Scientist: The surface this nanobody covers is a patch of helices and loops on a uracil-DNA glycosylase-like domain-containing protein from Gammaproteobacteria.

The target sequence is: MNVLDEIRQCRICHDSLPLGANPTIQGNNNARILIAGQAPSKNVHLTNKPFNDASGVRLRSWLNVDEESFYNPNIFAIVPMAFCYPGKGKSGDLAPPSICAQTWREELLNYFNQIELTIVIGQYAQHYHFTNFISVTEQTKQWEILLPKMIALPHPSPRNRHWLQKNTWFERDVIPTLQTTTHKIITKIK

The starting nanobody is: QVQLVESGGGLVQAGGSLRLSCAASGSGGRSFNMGWYRQAPGKQRDFLAVIWDGGDTKYADSVKGRFTISRDNAKNTAYLQMNSLKVEDTAVYYCAAAAAGFDTDIYWGQGTQVTVSS

This is the structural model for those sequences.
């Protein structure tokens, strides 16, 4: 039994989560691209399919990948900071419970030992993966020096439209290079 | 703790050349992407060039053809050869490094002044 199988059976938070434990994670130890997300949305919880929501549509567009590639566990490891839907707050989903990363994340990242690109989405994953994290905007601006190994992205939620309107350099300058980097990795696998 | 020290800045006439160095210490044998940025008075810090761990390079359009980044892995040092300097190149120049792997932060030097006079 590998760490992914153990995570899928995790029930640590079951009694405290509004919809109970239903861990969502994708990948195997052949994966070359790791997506470090925040936590499952309600629709991801209900379908157990990572990024099966509007954020996923935008993310796949930013990567310029189809669903066949995105859901191929030999290409993409999809590993949110918390694997279970955390519930709703006043302005969106609640923060990922810290116990989830404390329990699983170190062993999980060691399991994915062939990663060529780590895509770190949003403040919670960026706070974990970058020791000098200040803000999503500042971290995203560092894309040139971080590639091809790492990149920080804003959350692809449709609710984040204002940020995209203020930061037009992101889709103009960052996304094309991210697409090229992603494509090079995928073509080496195929 | 990784520390970066820039050197080679100074005063130069327009059309001249300078070579900046960035020595990294405290790496523990780790590989880095290494890059150069600059910040002119009243402006944001701008990307200039990066040399990735595998040796590939990328340049900002504003310096392509005039600036060359290189590295000496044995010395953990990156270099920026700056030719055909213009008054507009006057800025504080910063070295940056990002470690390859999961331990990913960006380390910055304290900066070195480059002043290009006409």
């Amino acid at each position: 039994m590998n760490v992914l199988d153990e995570i899928r059976q995790c029930r640590i938070c079951h009694d405290s989560l509004p919809l109970g434990a239903n861990p969502t994670i994708q990948g195997n130890n052949n994966a070359r691209i790791l997506i470090a997300g925040q936590a499952p949305s309600k629709n991801v919880h209900l379908t157990n399919k990572p990024f099966n929501d509007a954020s996923g549509v935008r993310l796949r567009s930013w990567l310029n990948v189809d669903e066949e590639s995105f859901y191929n566990p030999n290409i993409f490891a999809i590993v949110p900071m918390a694997f279970c839907y955390p519930g709703k707050g006043k302005s969106g989903d609640l923060a990922p419970p810290s116990i989830c990363a404390q329990t699983w994340r170190e062993e999980l990242l060691n399991y994915f030992n062939q990663i060529e690109l780590t895509i770190v989405i949003g403040q919670y994953a960026q706070h974990y993966h970058f020791t000098n994290f200040i803000s999503v905007t500042e971290q995203t601006k560092q894309w040139e020096i971080l590639l091809p190994k790492m990149i920080a992205l804003p959350h692809p939620s449709p609710r984040n439209r204002h940020w995209l309107q203020k930061n037009t350099w992101f889709e103009r300058d960052v996304i094309p290079t991210l697409q090229t980097t992603t494509h090079k990795i995928i073509t080496k696998i195929k | 703790q990784v520390q970066l020290v820039e050197s080679g800045g100074g005063l130069v006439q327009a059309g001249g050349s300078l070579r900046l160095s960035c020595a990294a210490s405290g790496s523990g044998g780790r590989s880095f992407n290494m890059g150069w940025y600059r910040q002119a008075p009243g402006k944001q810090r701008d990307f200039l060039a990066v040399i990735w761990d595998g040796g590939d390079t990328k340049y900002a359009d504003s310096v392509k053809g005039r600036f060359t980044i290189s590295r000496d892995n044995a010395k953990n040092t990156a270099y920026l050869q700056m030719n055909s300097l213009k008054v507009e190149d006057t800025a504080v120049y910063y070295c940056a490094a990002a470690a390859a792997g999961f331990d990913t932060d960006i380390y910055w030097g304290q900066g070195t002044q480059v002043t290009v006079s006409s």

Numbering is sequential along each chain, not by an antibody scheme. How do they meet?

Colleague: All structures and outcomes here are computational predictions, not experimental measurements. The binder's CDR1, CDR2 and framework gather around target residues Trp143 to Pro148, while CDR3 extends to target Phe130, Thr131 and Met150. Each mutant is built on, and compared with, the best design so far.

Scientist: What does N33V/D105N do?

Colleague: Binder Asn33 hydrogen-bonds to the target backbone at Ile145 and Leu147, and Asp105 to target Thr131 and Asn132. The mutant is strongly disfavored by the calculation, with no reliable binding pose. Valine cannot make Asn33's side-chain bonds, which may matter, though neither substitution is isolated.

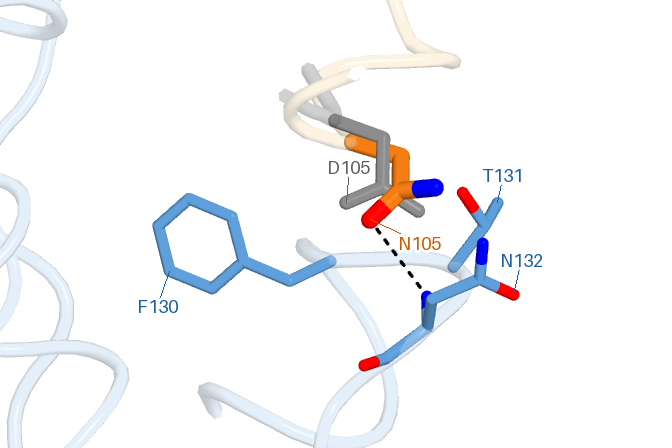
D105N beside Phe130, Thr131 and Asn132, with the old side chain gray, the new one orange and target residues blue. Throughout, dashed lines are the polar contacts of just the one model drawn; the text goes by what most predictions agree on, which may be fewer bonds.

Scientist: And G101E?

Colleague: Gly101 in CDR3 only grazes target Met150. Predicted binding is far weaker, and no dependable complex emerges. The loop may need glycine's flexibility.

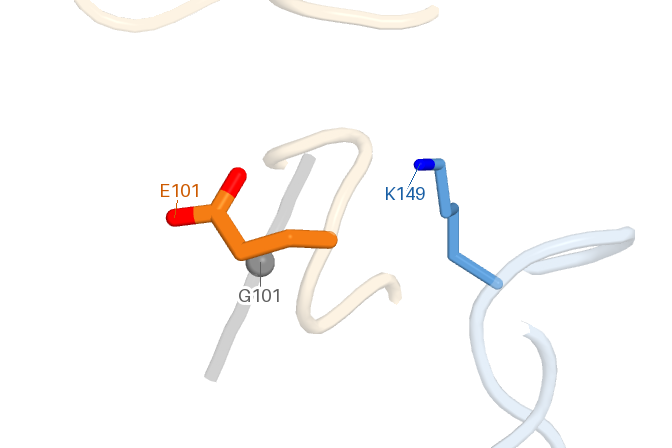
G101E laid onto the earlier design's pose, near target Lys149.

Scientist: What about M34W/D105R?

Colleague: Met34 in CDR1 brushes target Ile145, and Asp105 bonds to target Thr131 and Asn132. The pair is predicted to be neutral and is not kept. Tryptophan stays peripheral, arginine loses the bonds, and some packing goes elsewhere, so Asp105's bonds appear dispensable.

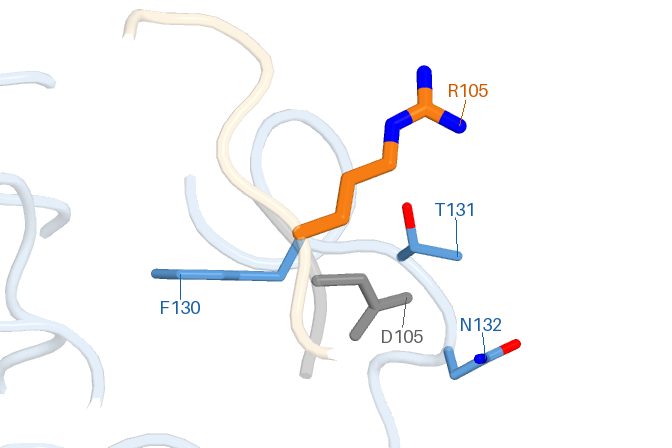
D105R beside target Phe130, Thr131 and Asn132.

Scientist: How does T104I fare?

Colleague: Thr104 in CDR3 rests against target Phe130 and Met150. Predicted binding is about the same, so threonine stays. Isoleucine adds target Leu146 and backbone bonds with His129 and Thr131, but binder Ile106 loses its packing against target Ile145, perhaps offsetting the gain.

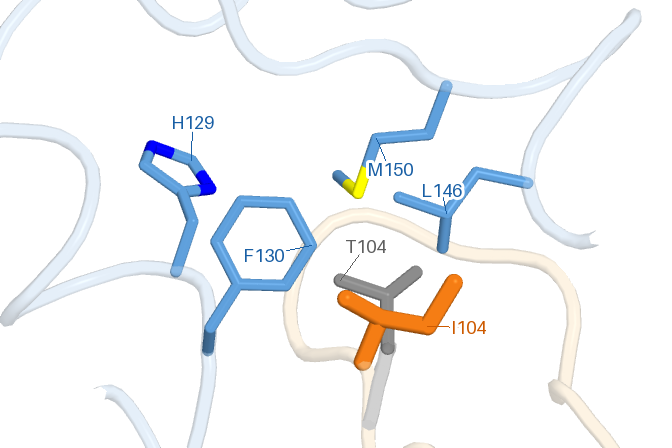
T104I among target His129, Phe130, Leu146 and Met150.

Scientist: And W52Y/D105R?

Colleague: Trp52 in CDR2 bonds to the target backbone at Glu144 and Leu147 and lies against Leu147 and Pro148; binder Asp105 holds target Thr131 and Asn132. This is also predicted to be neutral and is set aside. Tyrosine retains only the Glu144 bond, while arginine leans on Thr131. The contacts don't explain why these losses cost so little.

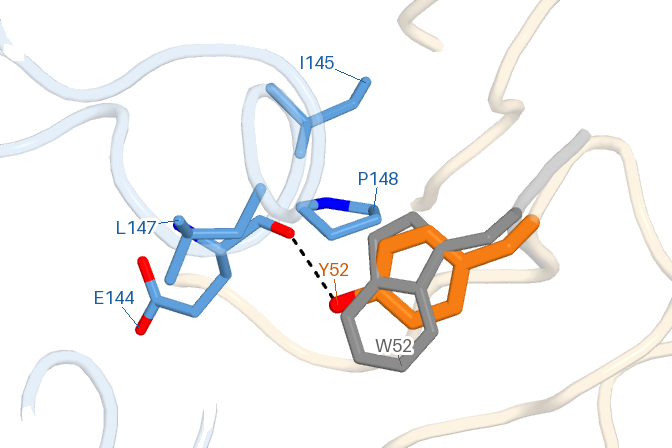
W52Y beside target Glu144, Leu147 and Pro148.

Scientist: What happens with T104N/D105I?

Colleague: These CDR3 neighbors contact target Phe130 through Asn132, plus Met150. The calculation disfavors the mutant. Asn104 keeps only Met150, and Ile105 touches Thr131 without hydrogen bonds. Lost Phe130 packing may contribute, although the neutral M34W/D105R loses it too.

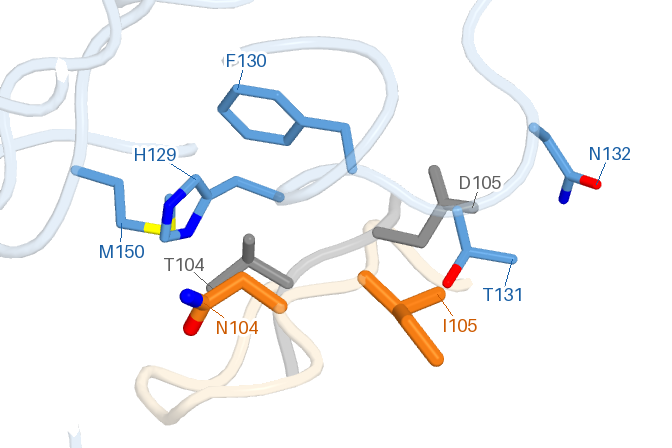
T104N/D105I near target Phe130, Thr131, Asn132 and Met150.

Scientist: And T104R/D105N?

Colleague: The same threonine packing and aspartate bonds are in play. Predicted binding is weaker. Arg104 keeps only target Met150, Asn105 bonds to target Thr131, and binder Trp52 loses target Pro148. Position 104 may prefer a beta-branched side chain, such as threonine or isoleucine, against this nonpolar patch.

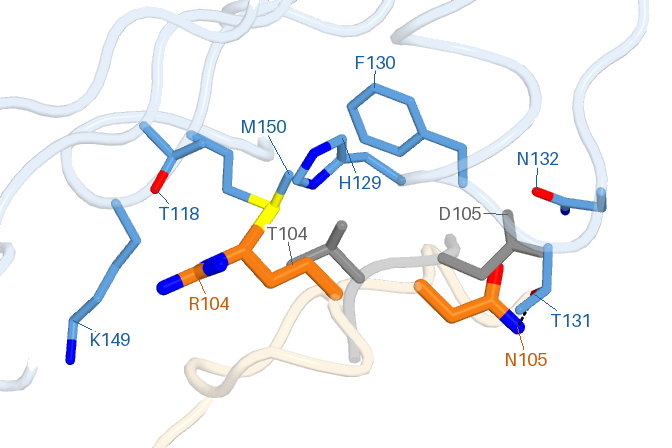
T104R/D105N near target Phe130, Thr131, Asn132 and Met150.

Scientist: What of N33L/A100F?

Colleague: Asn33 bonds to the target backbone, and Ala100 in CDR3 touches target Lys149. The pair is predicted to be highly deleterious, leaving the binder without a convincing placement. Lost hydrogen bonding or an oversized ring could be responsible.

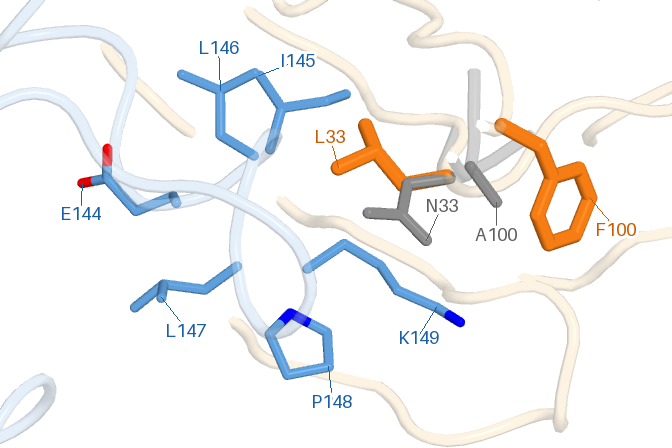
N33L/A100F laid onto the earlier design's pose, near target Ile145, Leu147 and Lys149.

Scientist: And A100I?

Colleague: Ala100's methyl group meets just target Lys149. Predicted binding is stronger, making this the best design so far. Isoleucine also reaches target Leu146 and Met150, probably filling nonpolar space that alanine leaves open. Binder Thr104 gains a backbone bond with target Thr131, though Ile106 loses its packing against target Ile145.

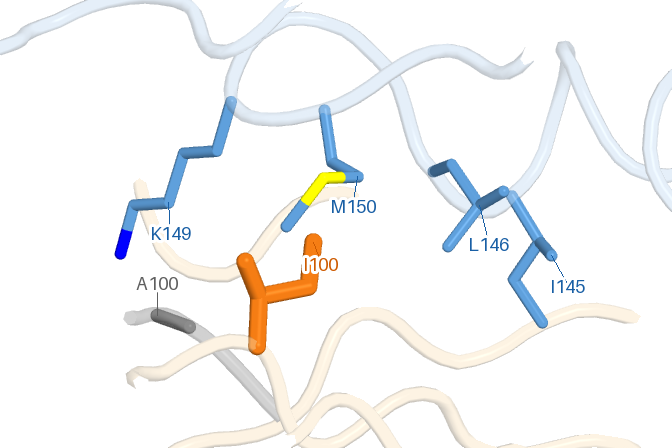
A100I among target Ile145, Leu146, Lys149 and Met150.

Scientist: With Ile100 carried forward, what does G35N/D105Y do?

Colleague: Gly35 in CDR1 hardly reaches target Ile145, and Asp105 bonds to target Thr131. The mutant is disfavored by the calculation. Asn35 now presses on Ile145 while binder Val50 loses that contact, suggesting crowding. Tyr105 lies against target Thr131 and Asn132 without the hydrogen bond.

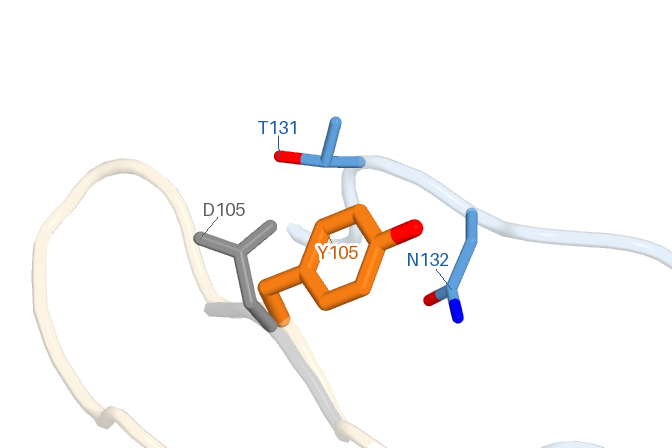
D105Y beside target Thr131 and Asn132.

Scientist: How about G101Y?

Colleague: Gly101 still only skims target Met150. The substitution is predicted to be deleterious. Tyrosine finds no lasting target contact, which, alongside G101E, suggests that glycine serves the loop's shape.

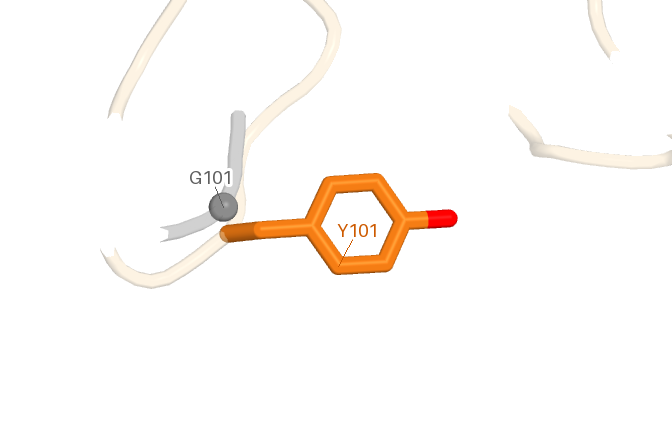
G101Y, with no target residue close enough to draw.

Scientist: And M34F/G101F?

Colleague: Both original residues make marginal contacts, with target Ile145 and Met150 respectively. Predicted binding is weaker. Neither ring adds packing, and binder Thr104 loses a backbone bond with target His129. Replacing glycine is the likelier cause, given the single substitutions there.

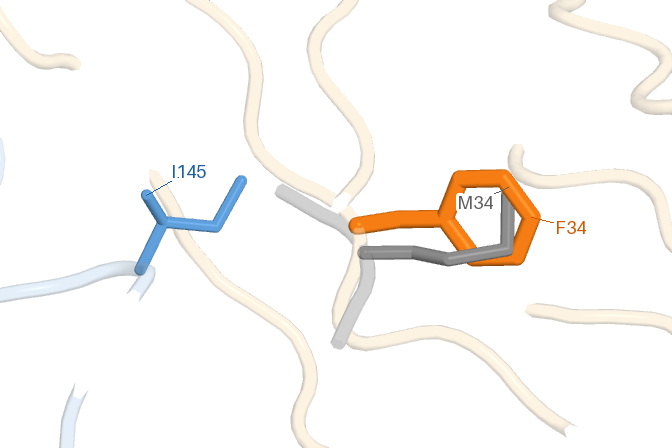
M34F near target Ile145.

Scientist: What does N33F/D103E do?

Colleague: Asn33 makes its two bonds to the target backbone, and Asp103 in CDR3 rests on target Thr131. The calculation disfavors this pair. Phe33 touches target Ile145, Pro148 and Lys149 but makes neither bond, and Glu103 has only glancing contacts. CDR2 also loses interactions, including Asp53's salt bridge, so the ring may disturb its neighbors.

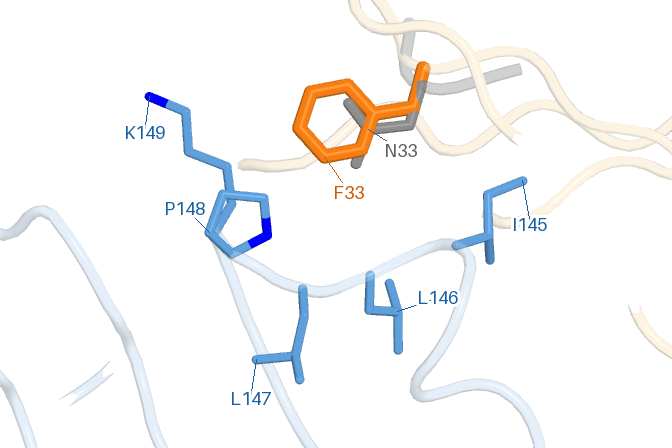
N33F beside target Ile145, Leu147, Pro148 and Lys149.

Scientist: And D53Y/T104S?

Colleague: Asp53 in CDR2 forms that salt bridge with target Lys149, while Thr104 meets target Phe130 and the backbone of His129 and Thr131. Predicted binding is far weaker, with no trustworthy pose to interpret. Tyrosine's bulk or the loss of threonine's methyl group might contribute.

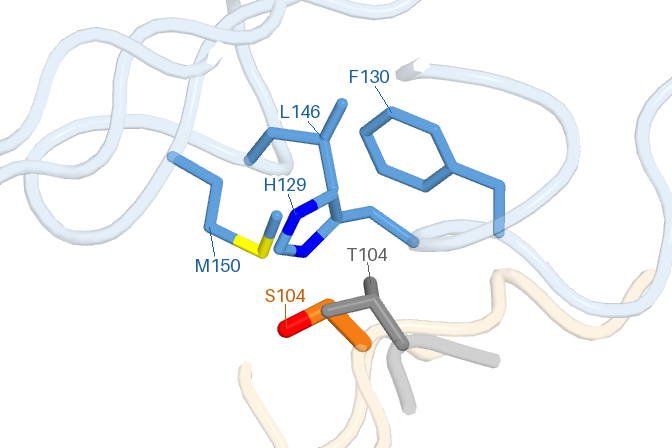
T104S among target His129, Phe130, Leu146 and Met150.

Scientist: What about F102H/D103H?

Colleague: In CDR3, Phe102 now just brushes target Asn110 and His129, and Asp103 touches target Thr131. The mutant is favored by the calculation and becomes the best design so far. Both histidines hydrogen-bond to target Glu106. His102 also nestles against target Leu109 and Asn110, its backbone bonding to His129, while His103 contacts target Tyr128 and bonds to its backbone. Offering donors to a carboxylate, while removing a nearby negative charge, plausibly outweighs binder Asn33's lost bond to target Leu147.

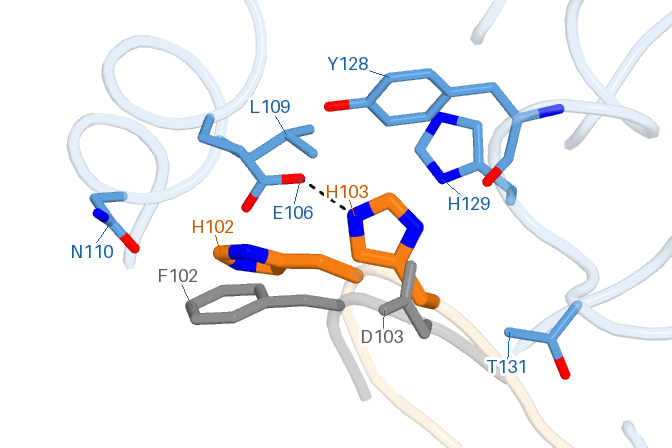
F102H/D103H near target Glu106, Leu109, Asn110, Tyr128 and His129.

Scientist: Keeping both histidines, what does D53L/D105R do?

Colleague: Asp53 pairs with target Lys149, and Asp105 bonds to target Thr131. The mutant is predicted to be beneficial and is kept. Both interactions disappear, and the new side chains scarcely meet the target. Elsewhere in the binder, Asn33 regains its bond to target Leu147, Lys58 meets target Glu144, and Ile106 returns to target Ile145. The benefit may be indirect, and neither substitution can be credited alone.

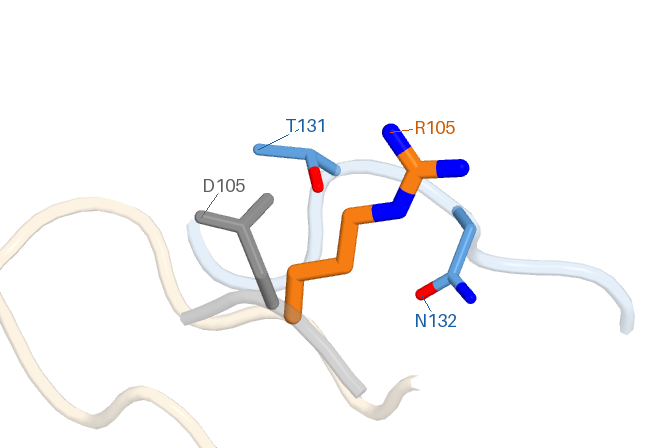
D105R beside target Thr131 and Asn132.

Scientist: Which design is best overall?

Colleague: The one carrying D53L/A100I/F102H/D103H/D105R. Its predicted binding is far stronger than the starting design's, and its interface is confidently modelled.

Its sequence is: QVQLVESGGGLVQAGGSLRLSCAASGSGGRSFNMGWYRQAPGKQRDFLAVIWLGGDTKYADSVKGRFTISRDNAKNTAYLQMNSLKVEDTAVYYCAAAAIGHHTRIYWGQGTQVTVSS

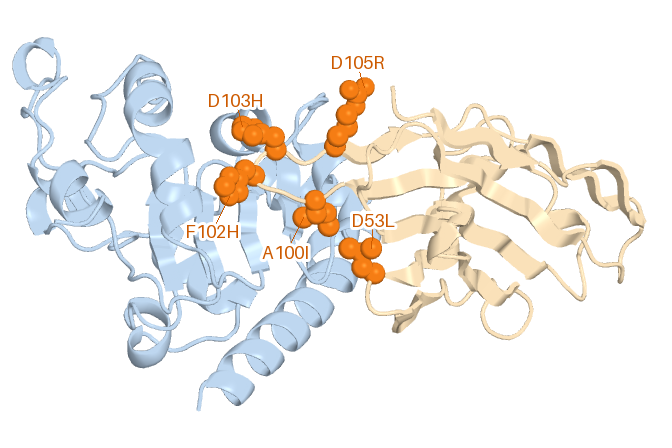
The whole final complex, with the target pale blue, the binder pale orange and side chains that differ from the start as orange spheres.

Scientist: So what does this target want from a binder?

Colleague: The predictions favor hydrogen-bond partners for the target backbone from Glu144 to Leu147, supplied by binder Asn33 and Trp52, although tyrosine at 52 is tolerated in one pairing. Binder Val50, Ala98 and Ile106 provide nonpolar packing around target Ile145. In CDR3, the predictions favor a branched hydrophobic residue at 100 against target Leu146 and Met150, histidines at 102 and 103 facing target Glu106, and threonine or isoleucine at 104 against target Phe130. The binder's aspartates at 53 and 105 appear dispensable.

The calculation argues against replacing binder Gly101 with large side chains. It also disfavors hydrophobic replacements for Asn33, and asparagine, arginine or serine at 104, though those warnings rest only on paired substitutions.